The target was a bacterial protein annotated as a glycoside hydrolase, or possibly one domain of such an enzyme.

Target sequence: MVKQENNKMKSRGKSVDKKREKAPEKTVEFTYTAPDAKKVFLAGEFNSWDTRSVPMKKDKKGVWKIKIKLTPGRYEYKFFADDVWVESLPGAEFSYNPFGSQNFIHWVK

The binder began as this 91-residue helical minibinder: SEAERLIERFLEDAETEEEVREAAREFVRLAAEGKMTYRDLGRLVRGLKELVPEDTYEEAMGEMARYEAMGIPVVEAVRKVFSIILRYLEQ

Computed backbone of the complex, before any changes:
């Protein structure tokens, strides 16, 4: 019964995000140039496409930026600028969805 | 288009919970028939900005945008948008 409590205490290393148990996160910077935009959010698979939880910040040159931590993998994402999805991102790899717009793809290696 | 006319009529005329429920059924049918796009739904939702509280508008806009990015069929986004409007009206 105390032994069940020991197993229930959840080994510190088994449920904790230790680097040995999963691929380490990497800091990824996302950028989008839109000097005239009033607000830009990053949305993607990593935040369940929430259009409000990841606000970006515009620098003096009109470039919106945010750094987030992601494990290695393939992530679809998009920018939500002034309540509208950004549909064009020069040079970006993208996927197609038949009901909406193209989502952009970022690979974390 | 049929969707555009229905949107204009809804935004001009609908006031009561019953009128909104009837509109919801009409829009769902139109979307299920492939006659309504996310662009059409966006027009409807943007038209709500002055007709519902700001938080209701923001929720509808955000959920529609999220559904679109996830590739969910537009009929489901129509259902979600109208559920948000009706929740406000029902208190």
């Amino acid at each position: 019964m105390v032994k069940q409590e020991n197993n229930k205490m959840k080994s510190r290393g088994k449920s904790v995000d230790k680097k040995r148990e999963k691929a380490p996160e990497k800091t990824v910077e996302f950028t989008y140039t839109a000097p005239d935009a009033k607000k830009v959010f990053l949305a993607g698979e990593f935040n369940s496409w929430d259009t409000r939880s990841v606000p970006m910040k515009k620098d003096k040159k009109g470039v919106w930026k945010i750094k987030i931590k992601l494990t290695p993998g393939r992530y679809e994402y998009k920018f939500f600028a002034d309540d509208v999805w950004v549909e064009s991102l020069p040079g970006a790899e993208f996927s197609y969805n038949p009901f909406g717009s193209q989502n952009f793809i970022h690979w974390v290696k | 288009s049929e969707a555009e006319r229905l949107i204009e009529r809804f935004l001009e005329d609908a006031e009561t919970e019953e009128e909104v429920r009837e509109a919801a059924r009409e829009f769902v049918r139109l979307a299920a028939e492939g006659k309504m796009t996310y662009r059409d739904l966006g027009r409807l939702v943007r038209g709500l900005k002055e007709l519902v509280p700001e938080d209701t508008y923001e929720e509808a806009m955000g959920e529609m945008a999220r559904y679109e990015a996830m590739g969910i069929p537009v009929v489901e986004a129509v259902r979600k948008v109208f559920s948000i409007i009706l929740r406000y009206l029902e208190q």

The site on the target combined strand residues (Lys78, Phe80, Asn97, Ser101, Asn103) with loop residues (Ser48, Trp49, Thr51, Arg52, Asp83, Val84, Trp85, Pro98, Phe99), which the binder faced mainly with its fourth helix. All structures and binding effects described here are model predictions, and none is an experimental finding.

The first step, G62L, was predicted to be strongly deleterious. The binder's Gly62, in helix 4, had only grazed the target's Thr51, and with leucine there the model found no convincing complex. Glycine lets a helix lie very close to its partner, so there may have been no room for a branched side chain.

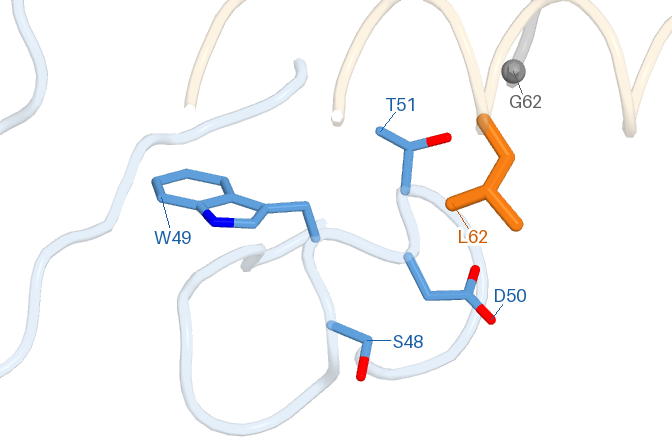
G62L beside target Ser48, Trp49, Asp50 and Thr51, with the old side chain in gray, the new one in orange and target residues in blue. The close-ups each come from a single predicted structure, whose polar contacts are dashed; the discussion ignores those that don't recur across predictions.

With E59D, predicted affinity rose. The binder's Glu59, also in helix 4, had made no lasting contact, whereas Asp59 formed a salt bridge with the target's Arg52. The charge was the same, so the shorter, less flexible side chain probably held it in a better place. This variant became the best design so far.

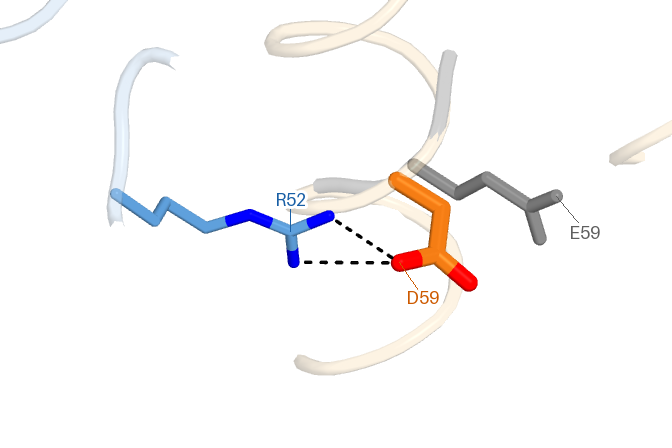
E59D and the target's Arg52.

The pair R46K/D59S underperformed in silico. In binder helix 3, Arg46 had brushed the target's Asp83 and Val84, but Lys46 made no consistent contact. Ser59 merely grazed target Arg52, and the binder's Met61 stopped packing against target Phe80. The lost salt bridge was a plausible cause, although the replacements were not tested separately.

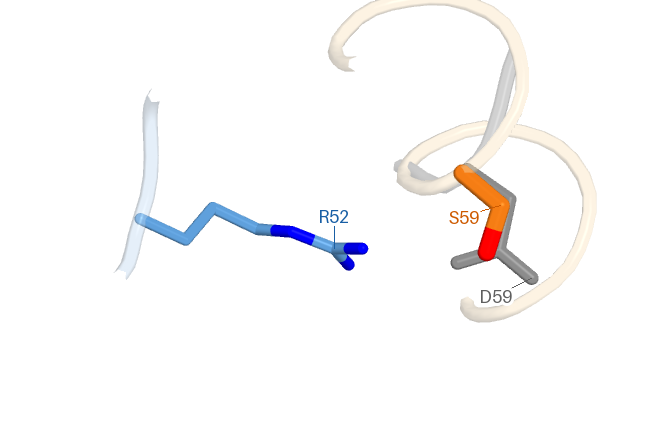
D59S beside the target's Arg52.

A65Y made the binder far less likely to bind, by the model. Ala65, in helix 4, had nestled against the target's Phe80 and Trp85, with a backbone hydrogen bond to the latter. The tyrosine variant had no reliable placement. Where the backbone comes close enough to bond with the target, a large ring is likely to force the surfaces apart.

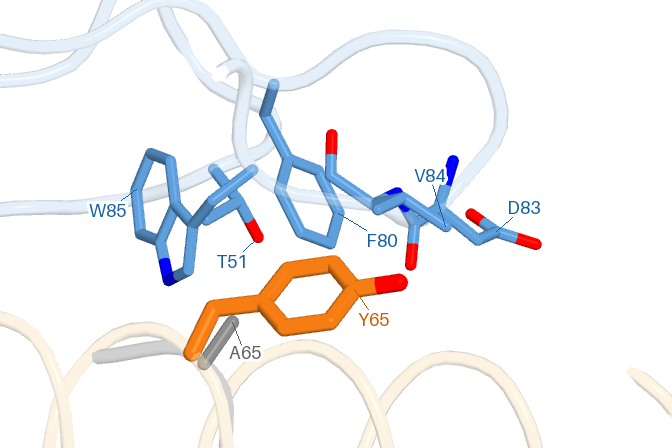
A65Y laid onto the earlier design's pose, with target Thr51, Phe80, Asp83, Val84 and Trp85.

Predicted affinity fell sharply with M70F. The binder's Met70 had rested on the target's Trp49, and phenylalanine left the model unsure of the whole complex. Both residues are hydrophobic, which suggested a problem of shape: methionine can bend around a tryptophan in ways a rigid ring cannot.

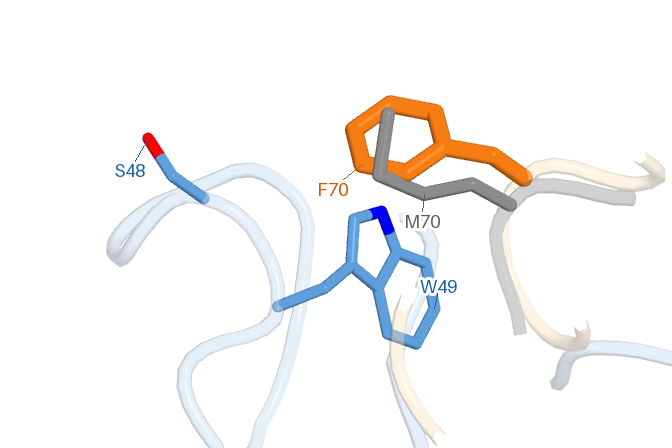
M70F near the target's Ser48 and Trp49.

The next step, D59S/E68L, was predicted to be highly damaging. It removed the binder's salt bridge to target Arg52 along with Glu68, a helix 4 residue in light contact with target Trp85 and Ser101. No trustworthy pose emerged, and the loss of either acidic side chain could have contributed.

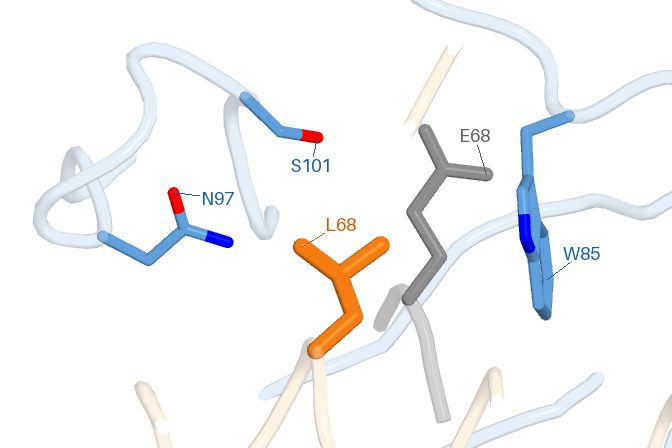
E68L with the target's Trp85, Asn97 and Ser101.

M61Q/E68A underperformed by a wide margin in silico. The binder's Met61 had lain against the target's Phe80 and Asp83, and glutamine offered that aromatic ring a more polar partner, while alanine removed the carboxylate near target Ser101. The model could not settle on a complex, and the two effects could not be separated.

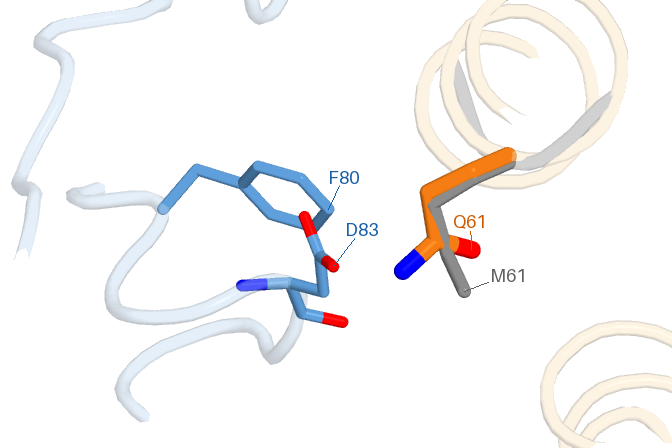
M61Q laid onto the earlier design's pose, beside target Phe80 and Asp83.

R66K/V74L was predicted to be beneficial. In binder helix 4, Arg66 had leaned on the target's Ser48 and Trp49, and Lys66 kept only the tryptophan contact. In helix 5, Val74 had made no stable contact, while Leu74 just reached target Phe99. Lysine preserved a long, positively charged side chain of the kind that suits an aromatic face, and leucine added hydrophobic reach. Either might have supplied the gain, and both were carried forward.

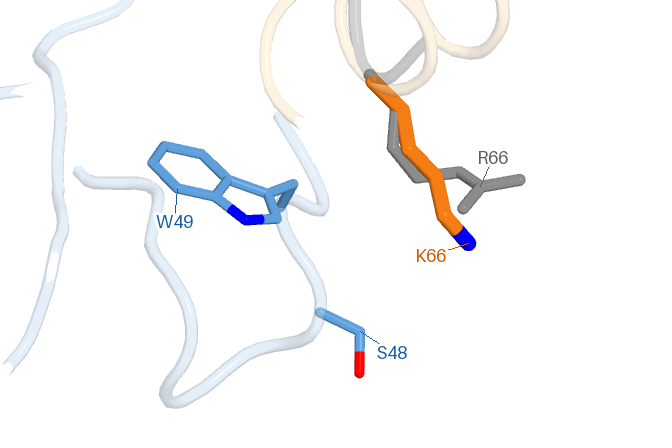
R66K next to the target's Ser48 and Trp49.

By the model, A69G/L74Y was much less likely to bind. The binder's Ala69, in helix 4, had touched both Trp49 and Trp85 of the target and made a backbone hydrogen bond to its Asn103. The variant could not be placed with confidence. Glycine removed a methyl group and may have loosened the helix, but the bulkier Tyr74 could also have disturbed the fit near target Phe99.

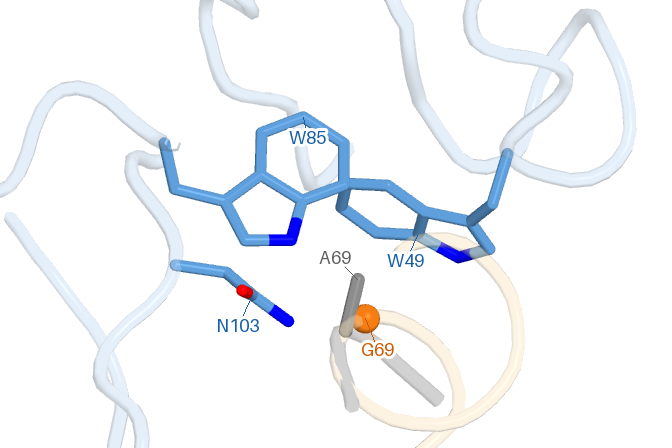
A69G laid onto the earlier design's pose, with target Trp49, Trp85 and Asn103.

E58M lowered predicted affinity. The binder's Glu58, in helix 4, had formed a salt bridge with target Arg52 in the starting design, though by now it only skimmed that residue. Methionine packed against the arginine, yet the closer contact apparently did not make up for losing a negative charge beside it.

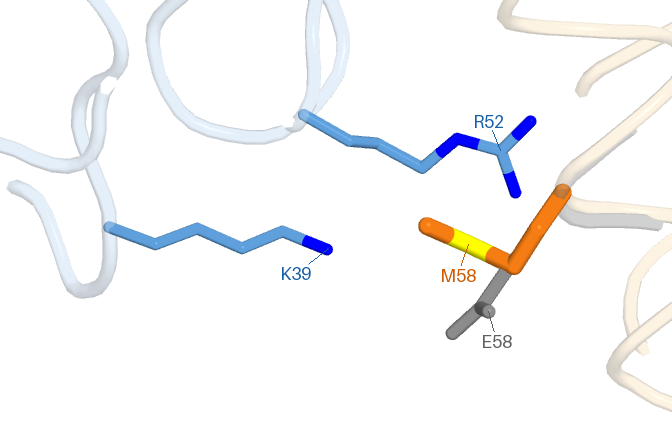
E58M with the target's Lys39 and Arg52.

Y38E was predicted to be severely damaging. Tyr38, in binder helix 3, had packed against the target's Phe99, and the glutamate variant yielded no dependable pose. A carboxylate prefers water or a polar partner, so it was probably a poor substitute for one aromatic ring meeting another.

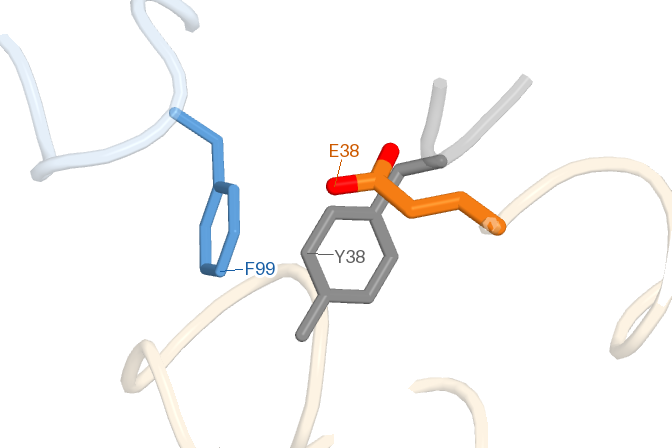
Y38E and the target's Phe99.

The replacement E58L underperformed in silico. Like the binder's Glu58 before it, leucine made only glancing contact with target Arg52. Two different hydrophobic residues had now done worse here, suggesting that the acid was useful even without a steady salt bridge, since electrostatic attraction acts beyond touching distance.

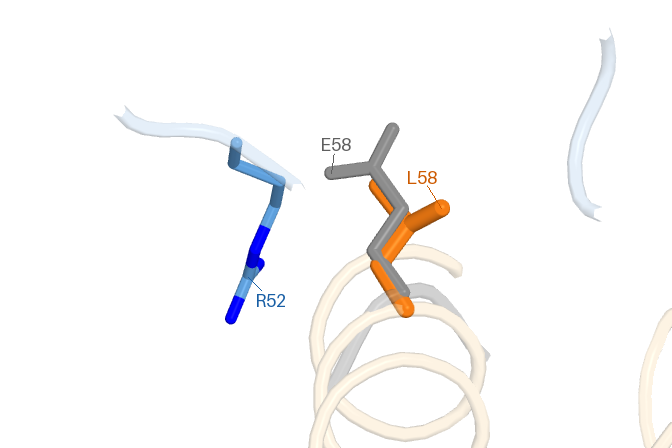
E58L beside the target's Arg52.

A69P was predicted to be advantageous. Like alanine, the binder's Pro69 packed on target Trp49 and Trp85 and kept the backbone hydrogen bond to Asn103. Elsewhere, binder Arg46 gained a hydrogen bond to the backbone of target Asp83. Less favorably, binder Lys49 came near the like-charged target Lys39, and binder Pro73 lost its contact with target Phe99. Proline often disrupts helices, but near the end of this one its compact ring may have fitted the tryptophans better or stiffened the backbone. It joined the best design so far.

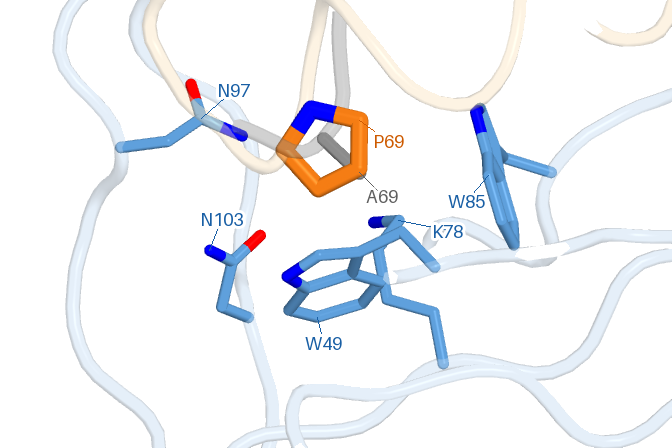
A69P among the target's Trp49, Lys78, Trp85, Asn97 and Asn103.

K66L brought a steep fall in predicted affinity. Leucine packed on the target's Trp49 just as the binder's Lys66 had, so the contacts alone did not explain the result. Arginine and lysine had both served here, hinting that length or a positive charge near the aromatic ring mattered more than hydrophobicity.

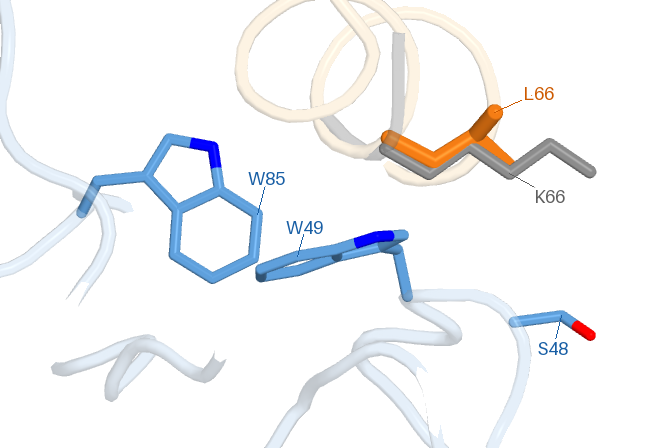
K66L with the target's Ser48, Trp49 and Trp85.

E68I was predicted to be markedly deleterious. By this stage the binder's Glu68 was hydrogen-bonded to target Ser101, whereas isoleucine only brushed Trp85, Asn97, Phe99 and Ser101. Binder Pro69 gained contact with target Lys78 and the two like-charged lysines separated, but binder Arg46 lost its hold on target Asp83 and Val84. Every variant lacking Glu68 had fared much worse, and this single replacement gave the clearest sign that a polar group was wanted there.

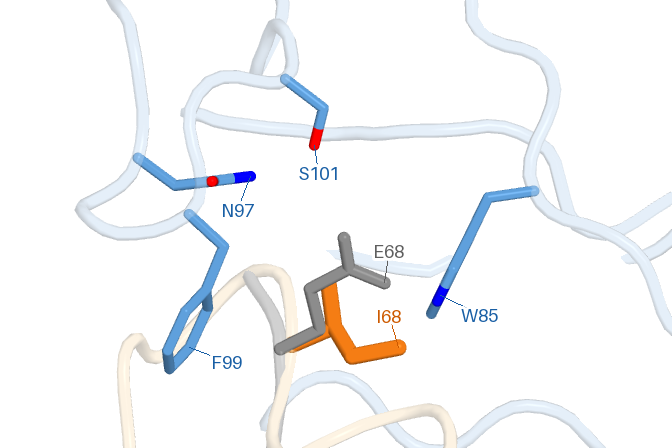
E68I near the target's Trp85, Asn97, Phe99 and Ser101.

With M61R, the binder was far less likely to bind, by the model. The packing of its Met61 on target Phe80 and Asp83 gave way to an uncertain pose. Although arginine might in principle have paired with the aspartate, this result and the earlier glutamine variant suggested that the position needed a nonpolar side chain against the phenylalanine.

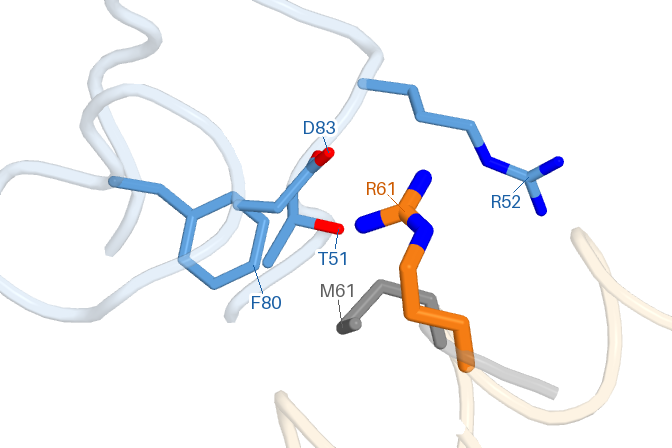
M61R with the target's Thr51, Arg52, Phe80 and Asp83.

Y38A underperformed badly in silico. Alanine still contacted the target's Phe99, as the binder's Tyr38 had, and binder Glu58 regained packing and a salt bridge with target Arg52. However, binder Arg46 lost its contacts with target Asp83 and Val84. Taken with Y38E, this suggested that the large ring itself mattered, perhaps by covering Phe99 and holding helix 3 in position.

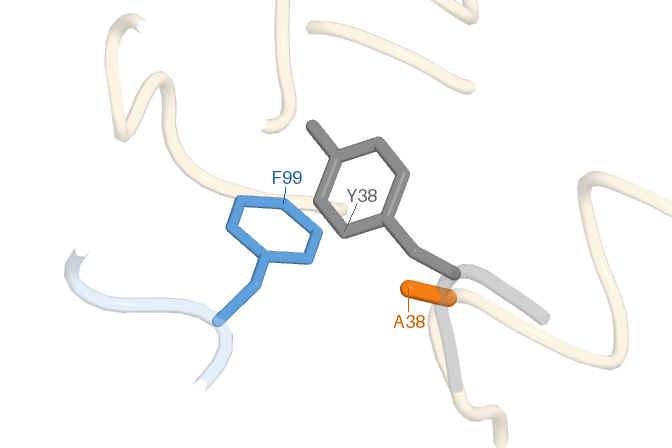
Y38A beside the target's Phe99.

Predicted affinity rose with M61L. The binder's Leu61 packed on target Phe80 and Asp83, as methionine had. Binder Lys49, in helix 3, gained a salt bridge to target Asp83, while binder Arg46 gave up its hydrogen bond to that residue's backbone. Leucine kept the position nonpolar with less flexibility, which may have made for a better-defined fit, and it was retained.

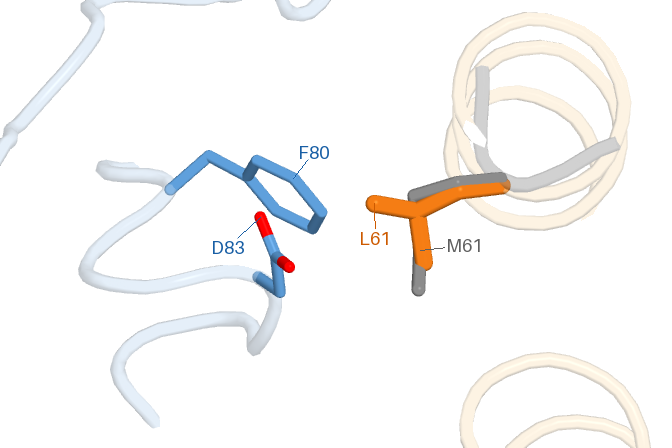
M61L with the target's Phe80 and Asp83.

That variant, E59D/M61L/R66K/A69P/V74L, was the best overall. It far outperformed the starting design in silico, and its interface was predicted with confidence.

Final sequence: SEAERLIERFLEDAETEEEVREAAREFVRLAAEGKMTYRDLGRLVRGLKELVPEDTYEDALGEMAKYEPMGIPLVEAVRKVFSIILRYLEQ

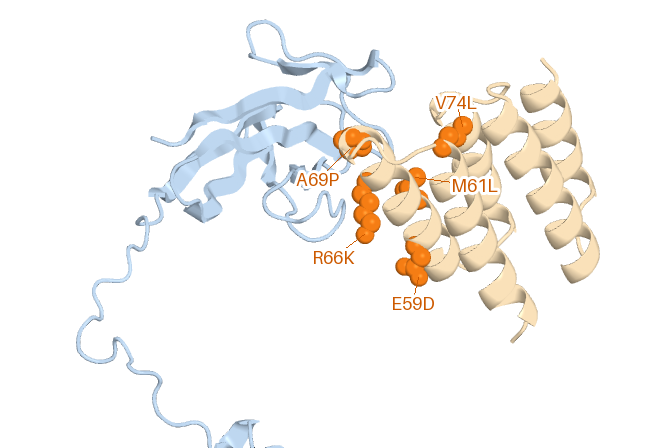
The final complex, with the target in pale blue, the binder in pale orange and side chains that differ from the start as orange spheres.

For this target, the predictions favored a binder that fitted closely against the aromatic residues. Helix 4 carried most of the interface, with nonpolar Leu61 on target Phe80, small Ala65 on Phe80 and Trp85, and compact Pro69 on Trp49 and Trp85. The backbone at binder positions 65 and 69 also hydrogen-bonded to target Trp85 and Asn103, respectively. A long basic residue at binder position 66 and flexible Met70 suited target Trp49, while aromatic Tyr38 suited target Phe99.

Around this core, the model preferred complementary polar groups. Binder Asp59 paired with target Arg52, binder Lys49 and Tyr57 engaged target Asp83, and binder Arg46 rested on target Val84. Glutamate was favored at binder positions 58 and 68, even though its contacts came and went. The predictions argued against bulk at binder positions 62 and 65, a rigid ring at 70, a polar or charged residue at 61, loss of the ring at 38, and hydrophobic replacements at 58, 66 or 68.